Mutating a minibinder against elongation factor 1-delta

The target is elongation factor 1-delta: MLISPVSSQAVTVQSVKVENGGDDDDDMDLFGSDEEEDEEAERLKEERIAAYAAKKSKKPALIAKSSILLDVKPWDDETDMSKLEECVRSVVADGLLWGQSKLVPVGYGIKKLQIGCVVEDDKVGTDLLEEEITKFEDYVQSVDVAAFNKI

The starting binder is: GESEEYLRILLSIAVDMYDEVRNGEISKEELREYYEEARDIFEDLKEEFEGTDDPEIIFKLDMIETILEYFKEVLNQ

Here is the predicted structure of the unmutated complex.
């Protein structure tokens, strides 16, 4: 779409003074219409999100929660990473929700399991996760917190 | 930016709703309304962050999607 050039560069709107020398496109260093549409779409998205959040504010999240990304490292390149992941996911606690995971190469044929979770701060801490996960001594060498953010 | 804040907000709401679903505190009718709206918002955010290599953004997107898929399964029961 041409930027809906209602205003600023709008004087060129209907017949945009598009000054593309030999190609079309990249019409407009001065071109504002696409940016106006993108800003309008972004504003509408912001309005939807704000309305959604306000609608849910009647059920406030009084429970503090955090997102945690863990790196779980095996002993060697022969460790069965599918079994390692099963072990990690077998850790269950009130206030713990496991997310998606991926295997990330760390060199020498070894991969680590990077796995995310959400926890209720008053019920689940990183100490609990580390303690429970490292109990799987046949598979897990170490657990590190790669990221920790309140949500 | 603001889109990252909206991602954080959507995750927070999704996790709270996940608790309500697990505790049996929400009707299917109410869950469906929430799910449809949340899915629409999530797809917009997912498109905005398409191609990101920021692991925290990827994690939040994946967590929200995991929760929404769970809701979809509950709704199809």
């Amino acid at each position: 779409m041409l930027i809906s050039p209602v205003s600023s560069q709008a004087v060129t709107v209907q017949s945009v003074k598009v000054e593309n020398g030999g190609d079309d496109d990249d019409d407009m260093d001065l071109f504002g219409s696409d940016e106006e549409e993108d800003e309008e779409a972004e504003r509408l998205k912001e309005e939807r999100i704000a309305a959604y959040a306000a609608k849910k504010s009647k059920k406030p999240a009084l429970i503090a929660k955090s997102s945690i990304l863990l790196d779980v490292k095996p002993w060697d390149d022969e460790t069965d990473m599918s079994k390692l992941e099963e072990c990690v996911r077998s850790v269950v606690a009130d206030g713990l929700l496991w997310g998606q995971s991926k295997l990330v190469p760390v060199g020498y044929g070894i991969k680590k399991l990077q796995i995310g979770c959400v926890v209720e701060d008053d019920k689940v801490g990183t100490d609990l996760l580390e303690e429970e996960i490292t109990k799987f001594e046949d598979y897990v060498q170490s657990v590190d917190v790669a990221a920790f953010n309140k949500i | 930016g603001e889109s990252e804040e909206y991602l954080r907000i959507l995750l927070s709401i999704a996790v709270d709703m996940y608790d309500e679903v697990r505790n049996g505190e929400i009707s299917k009718e109410e869950l469906r309304e929430y799910y449809e709206e949340a899915r629409d918002i999530f797809e917009d955010l997912k498109e905005e962050f398409e191609g990101t290599d920021d692991p925290e953004i990827i994690f939040k997107l994946d967590m929200i999607e995991t929760i929404l898929e769970y809701f979809k399964e509950v709704l199809n029961q």

All structures and outcomes here are computed rather than measured, and real binding may differ.

1. Imagine a candidate that differs from the starting binder only by V15M. How would its predicted affinity compare? It is lower. V15, on the binder's first helix, rests against target K65 and V118, and with methionine there the binder can no longer be placed reliably. A longer, more flexible side chain may fit this spot poorly. The starting binder remains the running best.

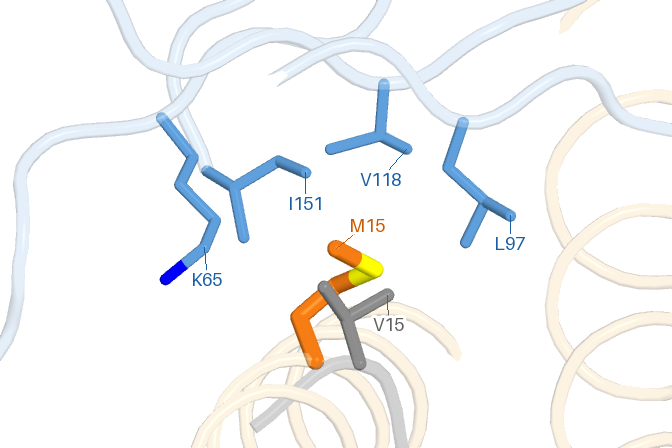
V15M near target K65, L97, V118 and I151, with the old side chain gray, the new one orange and target residues blue. Here and below, any dashes link polar atoms that lie close in one sampled model; the discussion ignores those that don't recur across predictions.

2. Might a candidate with E33N and D62F be expected to bind more poorly? Yes, poorer binding is expected. Binder E33, on the second helix, only grazes target K55, while D62, on the third, lies against target Q100. Together the mutations remove two negative charges, add a bulky ring and leave the binding arrangement uncertain. Neither can be blamed alone, and both are dropped.

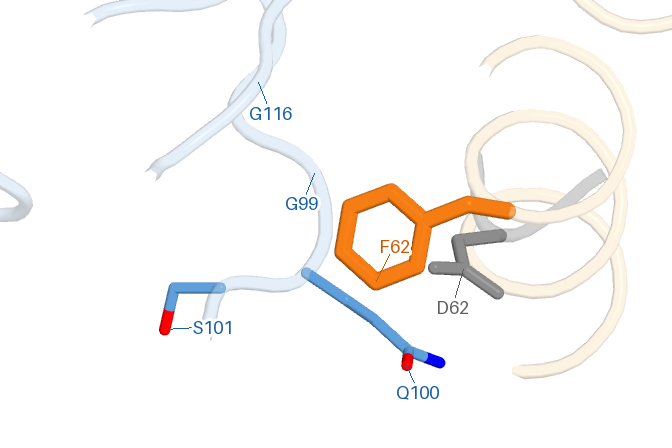
D62F beside target G99, Q100, S101 and G116.

3. Before D44Y and E56N go on an order sheet, do they hurt predicted binding? No, they are essentially neutral. Binder position 44 trades a salt bridge with target R48 for a hydrogen bond to target E42 and packing against K45 and I49. Binder position 56 keeps its hydrogen bond to target N149 but leaves A147. The gains and losses may cancel, and the pair is not kept.

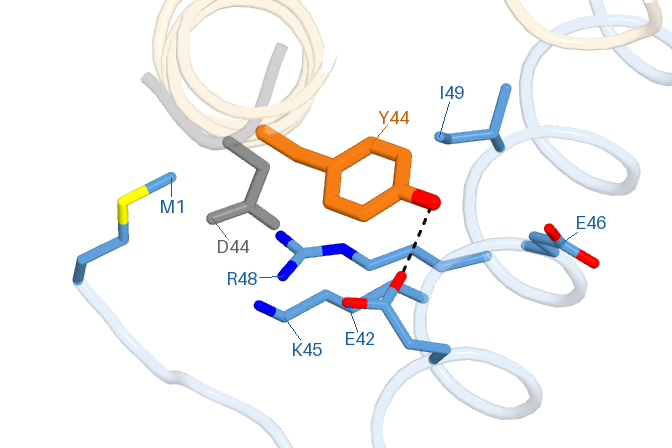
D44Y with target M1, E42, K45, E46, R48 and I49.

4. How does predicted binding shift, if at all, with D62N? It shifts upward. Both side chains lie against target Q100, but asparagine offers a neutral amide of nearly the same size, which may suit a glutamine neighbor better. Elsewhere, binder S12 now meets target I151, and binder D16 gains a salt bridge with target K56. This candidate becomes the running best.

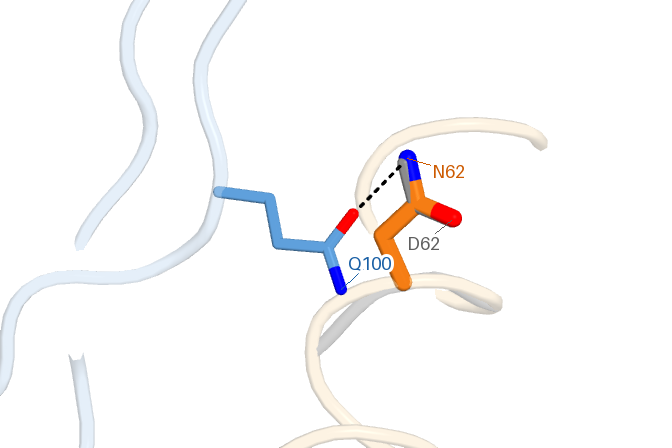
D62N beside target Q100, with the old binder laid onto the new pose.

5. Does the N62M candidate gain or lose modelled affinity? It loses affinity. Binder N62 sits against target Q100, whereas the methionine version has no dependable placement on the target. The position seems to prefer a short polar amide to a long hydrophobic chain, so N62 stays.

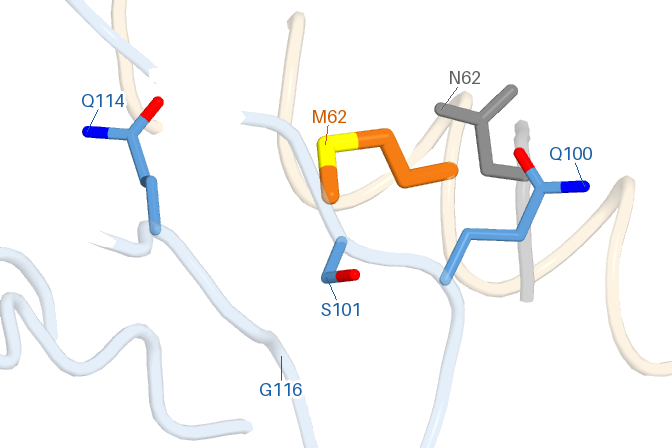
N62M near target Q100, S101, Q114 and G116.

6. Is predicted binding diminished with V15I and N62T? Yes, greatly. Binder V15 touches target K65 and V118, and binder N62 touches target Q100; with both changed, the complex is too uncertain to interpret. Extra bulk at 15 or a branched side chain at 62 could be responsible, but this candidate cannot separate them. Neither is kept.

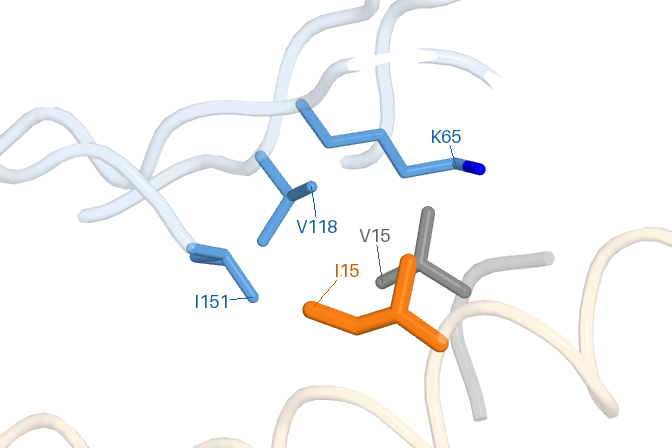
V15I among target K65, V118 and I151.

7. Suppose a candidate differs from the running best only by E37K. How would its computed affinity compare? It is far lower. Binder E37 leans on target Y52 and forms a salt bridge with K55, while the lysine version yields no trustworthy arrangement. Repulsion from placing a positive charge beside target K55 is a plausible cause, and the mutation is discarded.

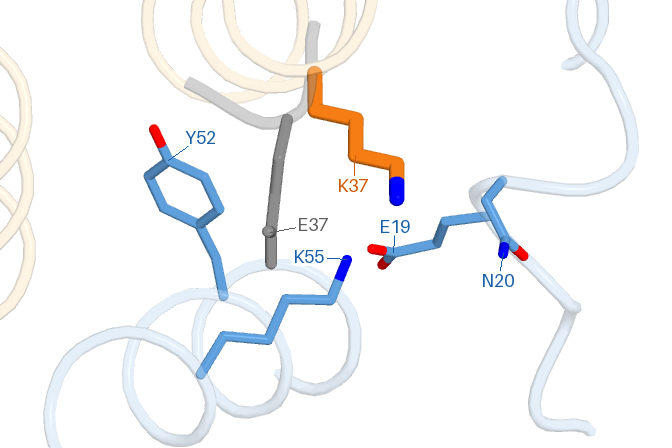
E37K with target E19, N20, Y52 and K55.

8. Might the T66F candidate be expected to bind more poorly? Yes, weaker binding is predicted. T66, on the binder's third helix, hydrogen-bonds to target Q100. Phenylalanine still touches that glutamine but has no hydroxyl to offer it. The lost bond may outweigh a new contact between binder Y6 and target A53, and T66 stays.

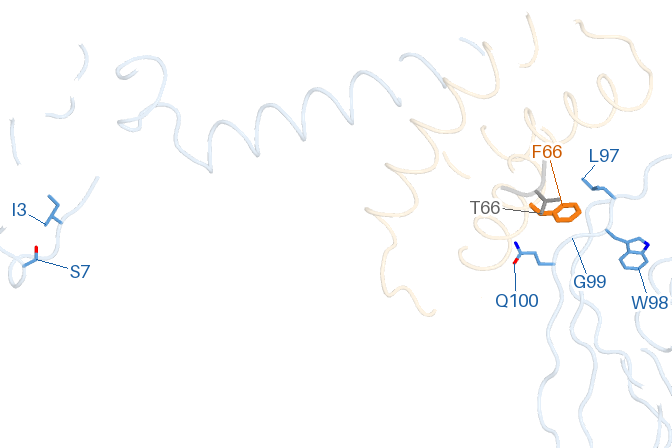
T66F with target I3, S7, L97, W98, G99 and Q100.

9. Before D19R is ordered, is it expected to hurt binding? No, it is predicted to help. Binder D19 pairs with target K65 but sits near the like-charged E120. Arginine forms salt bridges with target E120 and D94, probably turning repulsion into attraction, although it approaches the positive K123. The binder also moves: among other changes, its S12 gains a hydrogen bond to target K65 and its D16 loses the bridge to target K56. D19R is carried forward.

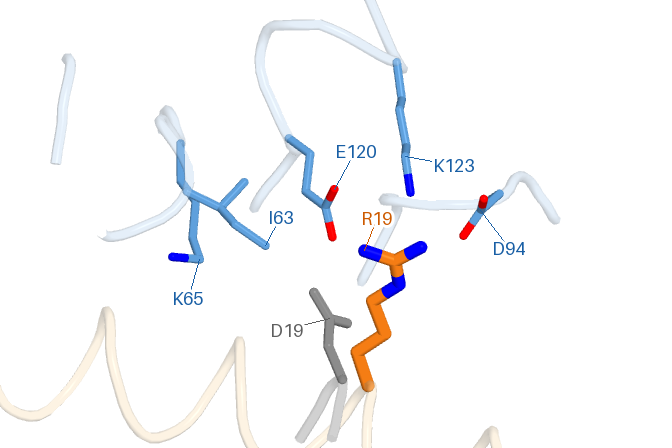
D19R among target I63, K65, D94, E120 and K123.

10. Could you tell me how modelled binding shifts with L10Y? It shifts downward. Leucine and tyrosine at this first-helix position both rest on target Y52, but the binder repositions and its F59 loses touch with target V118. Making room for the ring may disturb packing farther away, and L10 is retained.

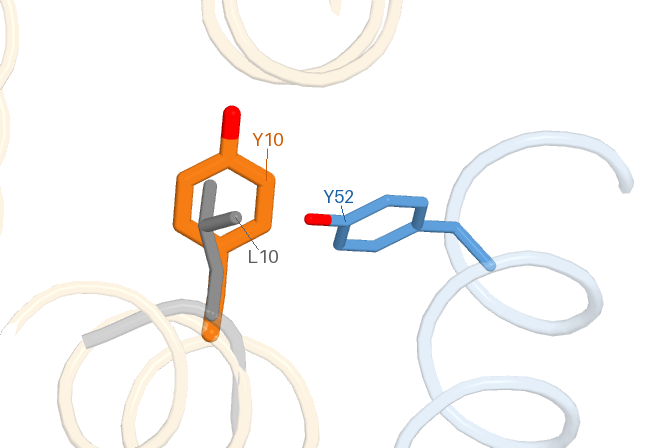
L10Y beside target Y52, with the old binder laid onto the new pose.

11. Does a candidate with S12A and A38Y gain or lose predicted affinity? It loses a great deal. Binder S12 hydrogen-bonds to target K65 through both backbone and side chain, while binder A38 only brushes target Y52. The mutated binder finds no convincing placement. The missing hydroxyl, crowding by the new tyrosine, or both could explain this, and neither mutation is kept.

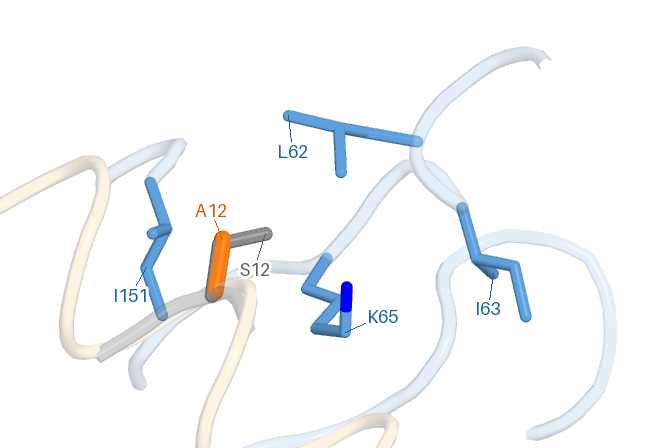
S12A near target L62, I63, K65 and I151, with the variant laid onto the earlier design's pose.

12. Is computed binding diminished in the L45Q candidate? Yes, it is. L45, on the binder's second helix, makes a hydrophobic contact with target I49 that glutamine scarcely maintains. Other contacts rearrange, and binder E47 loses its salt bridge with target K45. A polar amide is probably a poor partner for the isoleucine, so L45 stays.

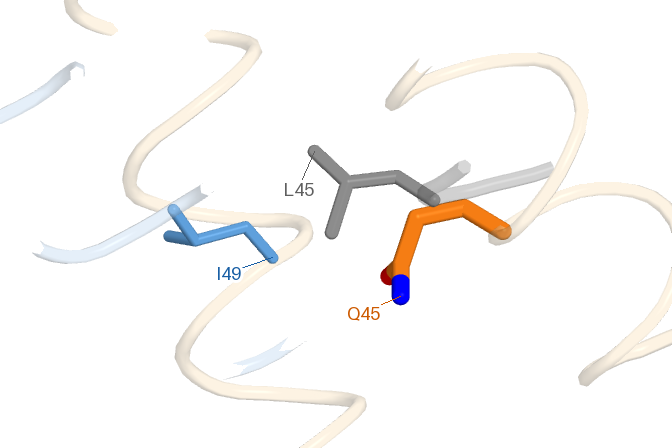
L45Q beside target I49.

13. Picture the running best with only K60N changed. How would its expected affinity compare? It is higher. K60, on the binder's third helix, has no lasting contact with the target, and asparagine just reaches target S67. The binder settles differently, giving up contacts with target A53, K45 and N149, so the contacts do not explain the gain. K60N joins the running best.

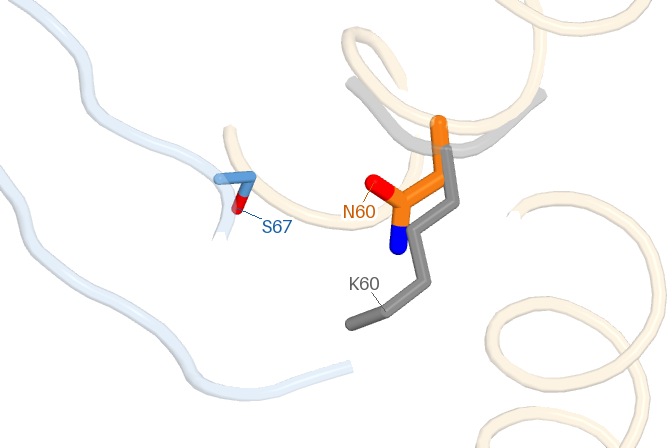
K60N beside target S67.

14. Might E37D and F59L together be expected to weaken binding? No, this candidate is predicted to bind better. The shorter binder D37 lets go of target Y52 and K55 and only skims R48. Binder L59 keeps the contacts with target S67 and G116 but exchanges C117 and V118 for I68 and L69. As the binder shifts, its L11 reaches target V118, its M63 meets target C117, and its N60 hydrogen-bonds to target S67. It may sit better on the target's strands, though neither mutation can take sole credit. Both are carried forward.

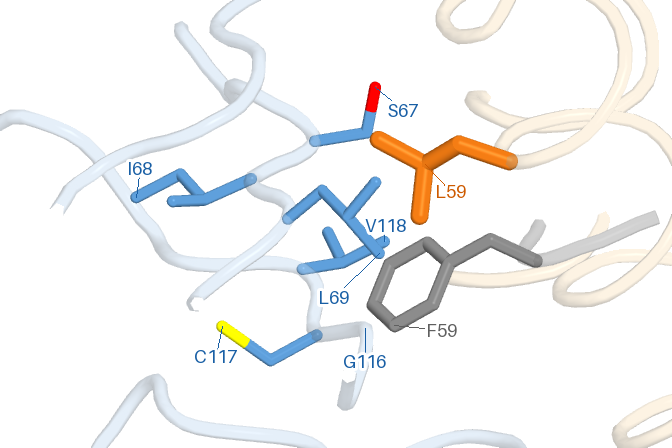
F59L among target S67, I68, L69, G116, C117 and V118.

15. Before I order I41M, does it hurt predicted binding? No, it makes essentially no difference. Binder I41 lies against target I49, and methionine keeps that contact while also reaching target Y52. Either hydrophobic side chain seems adequate against this target helix, and the running best keeps I41.

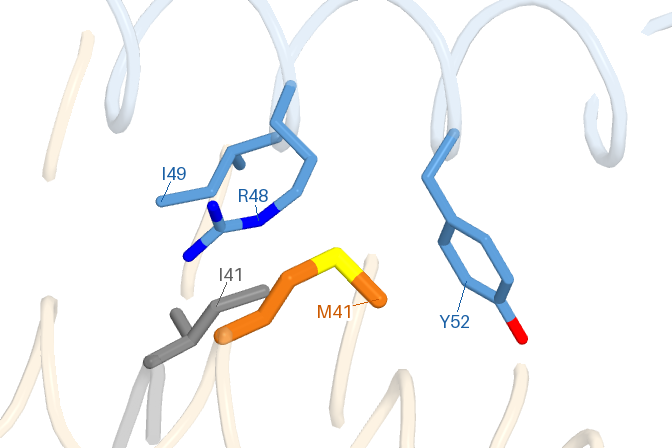
I41M near target R48, I49 and Y52.

16. How does computed binding shift, if at all, with E20D and D44L? It stays about level. Shortening binder E20 removes a faint contact with target K56. Leucine at binder position 44 keeps target K45 and adds R48 and I49, while other binder residues gain contacts with target Y52 and A53. The extra packing brings no evident net benefit, and the pair is left behind.

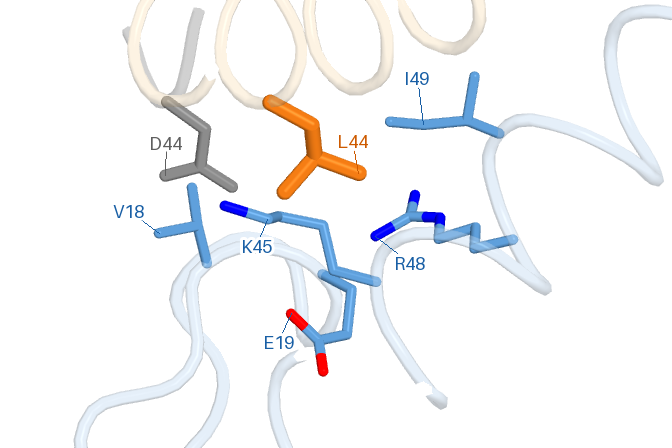
D44L with target V18, E19, K45, R48 and I49.

17. Does the candidate with Y18M and R19G gain or lose expected affinity? It loses affinity. Methionine preserves the contact of binder Y18 with target L97, but glycine gives up the salt bridge from binder R19 to target E120 and may also loosen the helix. That makes R19G a plausible cause, although its effect is not isolated. Neither mutation is kept.

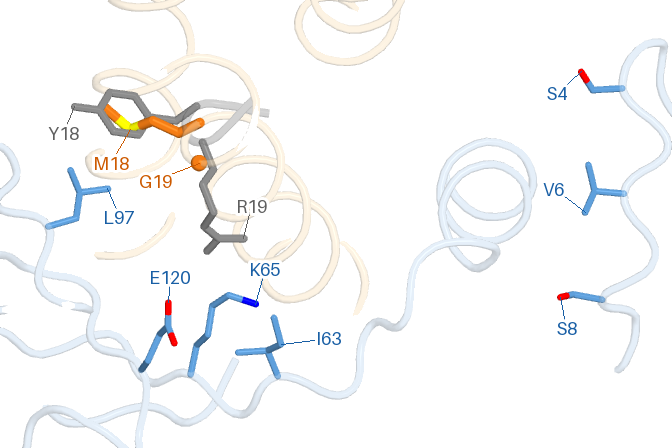
R19G and Y18M with target S4, V6, S8, I63, K65, L97 and E120.

18. Is modelled binding diminished with E43Y? No, it is about the same. Neither side chain at this second-helix position engages the target consistently, which probably explains the tolerance. Elsewhere, binder Y34 gains a hydrogen bond to target Y52, and binder R19 nears the like-charged target K123. The running best is unchanged.

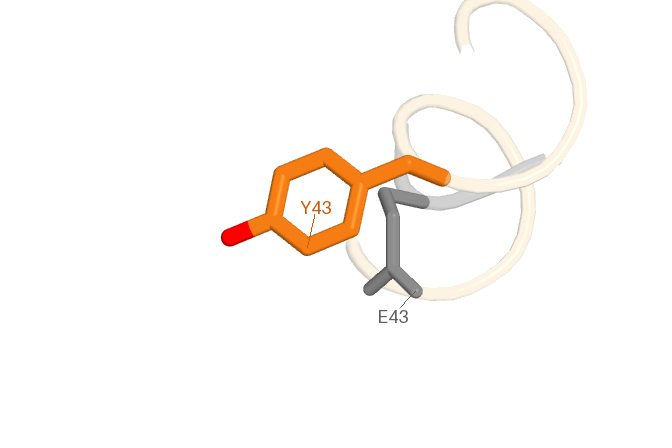
E43Y, with no target residue close enough to be drawn.

19. Imagine adding D16E and D44Y to the running best. How would its predicted affinity compare? It is roughly unchanged. The longer binder E16 keeps the salt bridge with target K65, rests against L62 and K65, and hydrogen-bonds to the backbone of I63. Binder Y44 adds a hydrogen bond to target K45. The binder shifts, moving its I13 from target K56 to L62. This seems a different but no better fit, and it is not adopted.

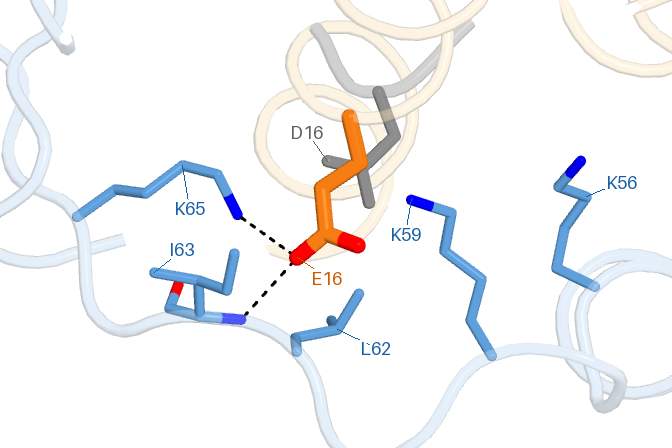
D16E near target K56, K59, L62, I63 and K65.

The best design overall carries D19R, E37D, F59L, K60N and D62N, and is predicted to bind far better than the starting binder: GESEEYLRILLSIAVDMYREVRNGEISKEELREYYEDARDIFEDLKEEFEGTDDPEIILNLNMIETILEYFKEVLNQ

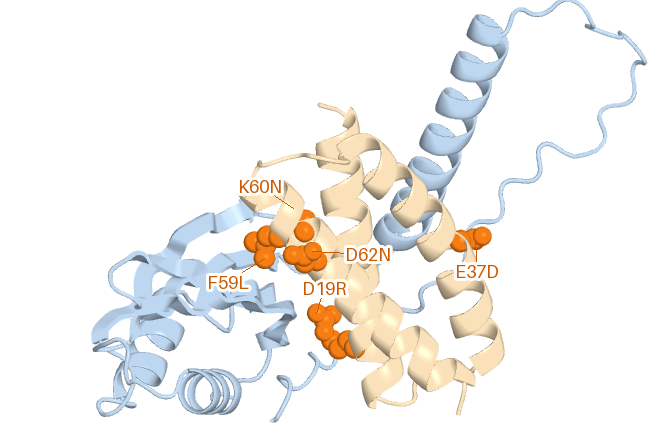
The final complex, with the target pale blue, the binder pale orange and side chains that differ from the start as orange spheres.

The predictions favor a binder that covers the target's strands with hydrophobic side chains: binder L11 and V15 on target V118, binder Y18, M63 and I67 on target L97, and binder L59 beside target I68 and L69. Along the target helix, binder Y6 and I41 meet target I49, while binder I13 and Y34 meet target Y52. Leucine is favored over tyrosine at binder position 10 and over glutamine at 45, and extra packing from 41 or 44 shows no clear benefit.

Around this packing, the predictions favor small polar side chains and matched charges. Binder N60 pairs with target S67, binder N62 and T66 with target Q100, binder S12 and D16 with target K65, and binder R19 with target E120. On the binder, the predictions argue against methionine at 15 or 62, phenylalanine at 66 and, most strongly among single mutations, a positively charged lysine at 37.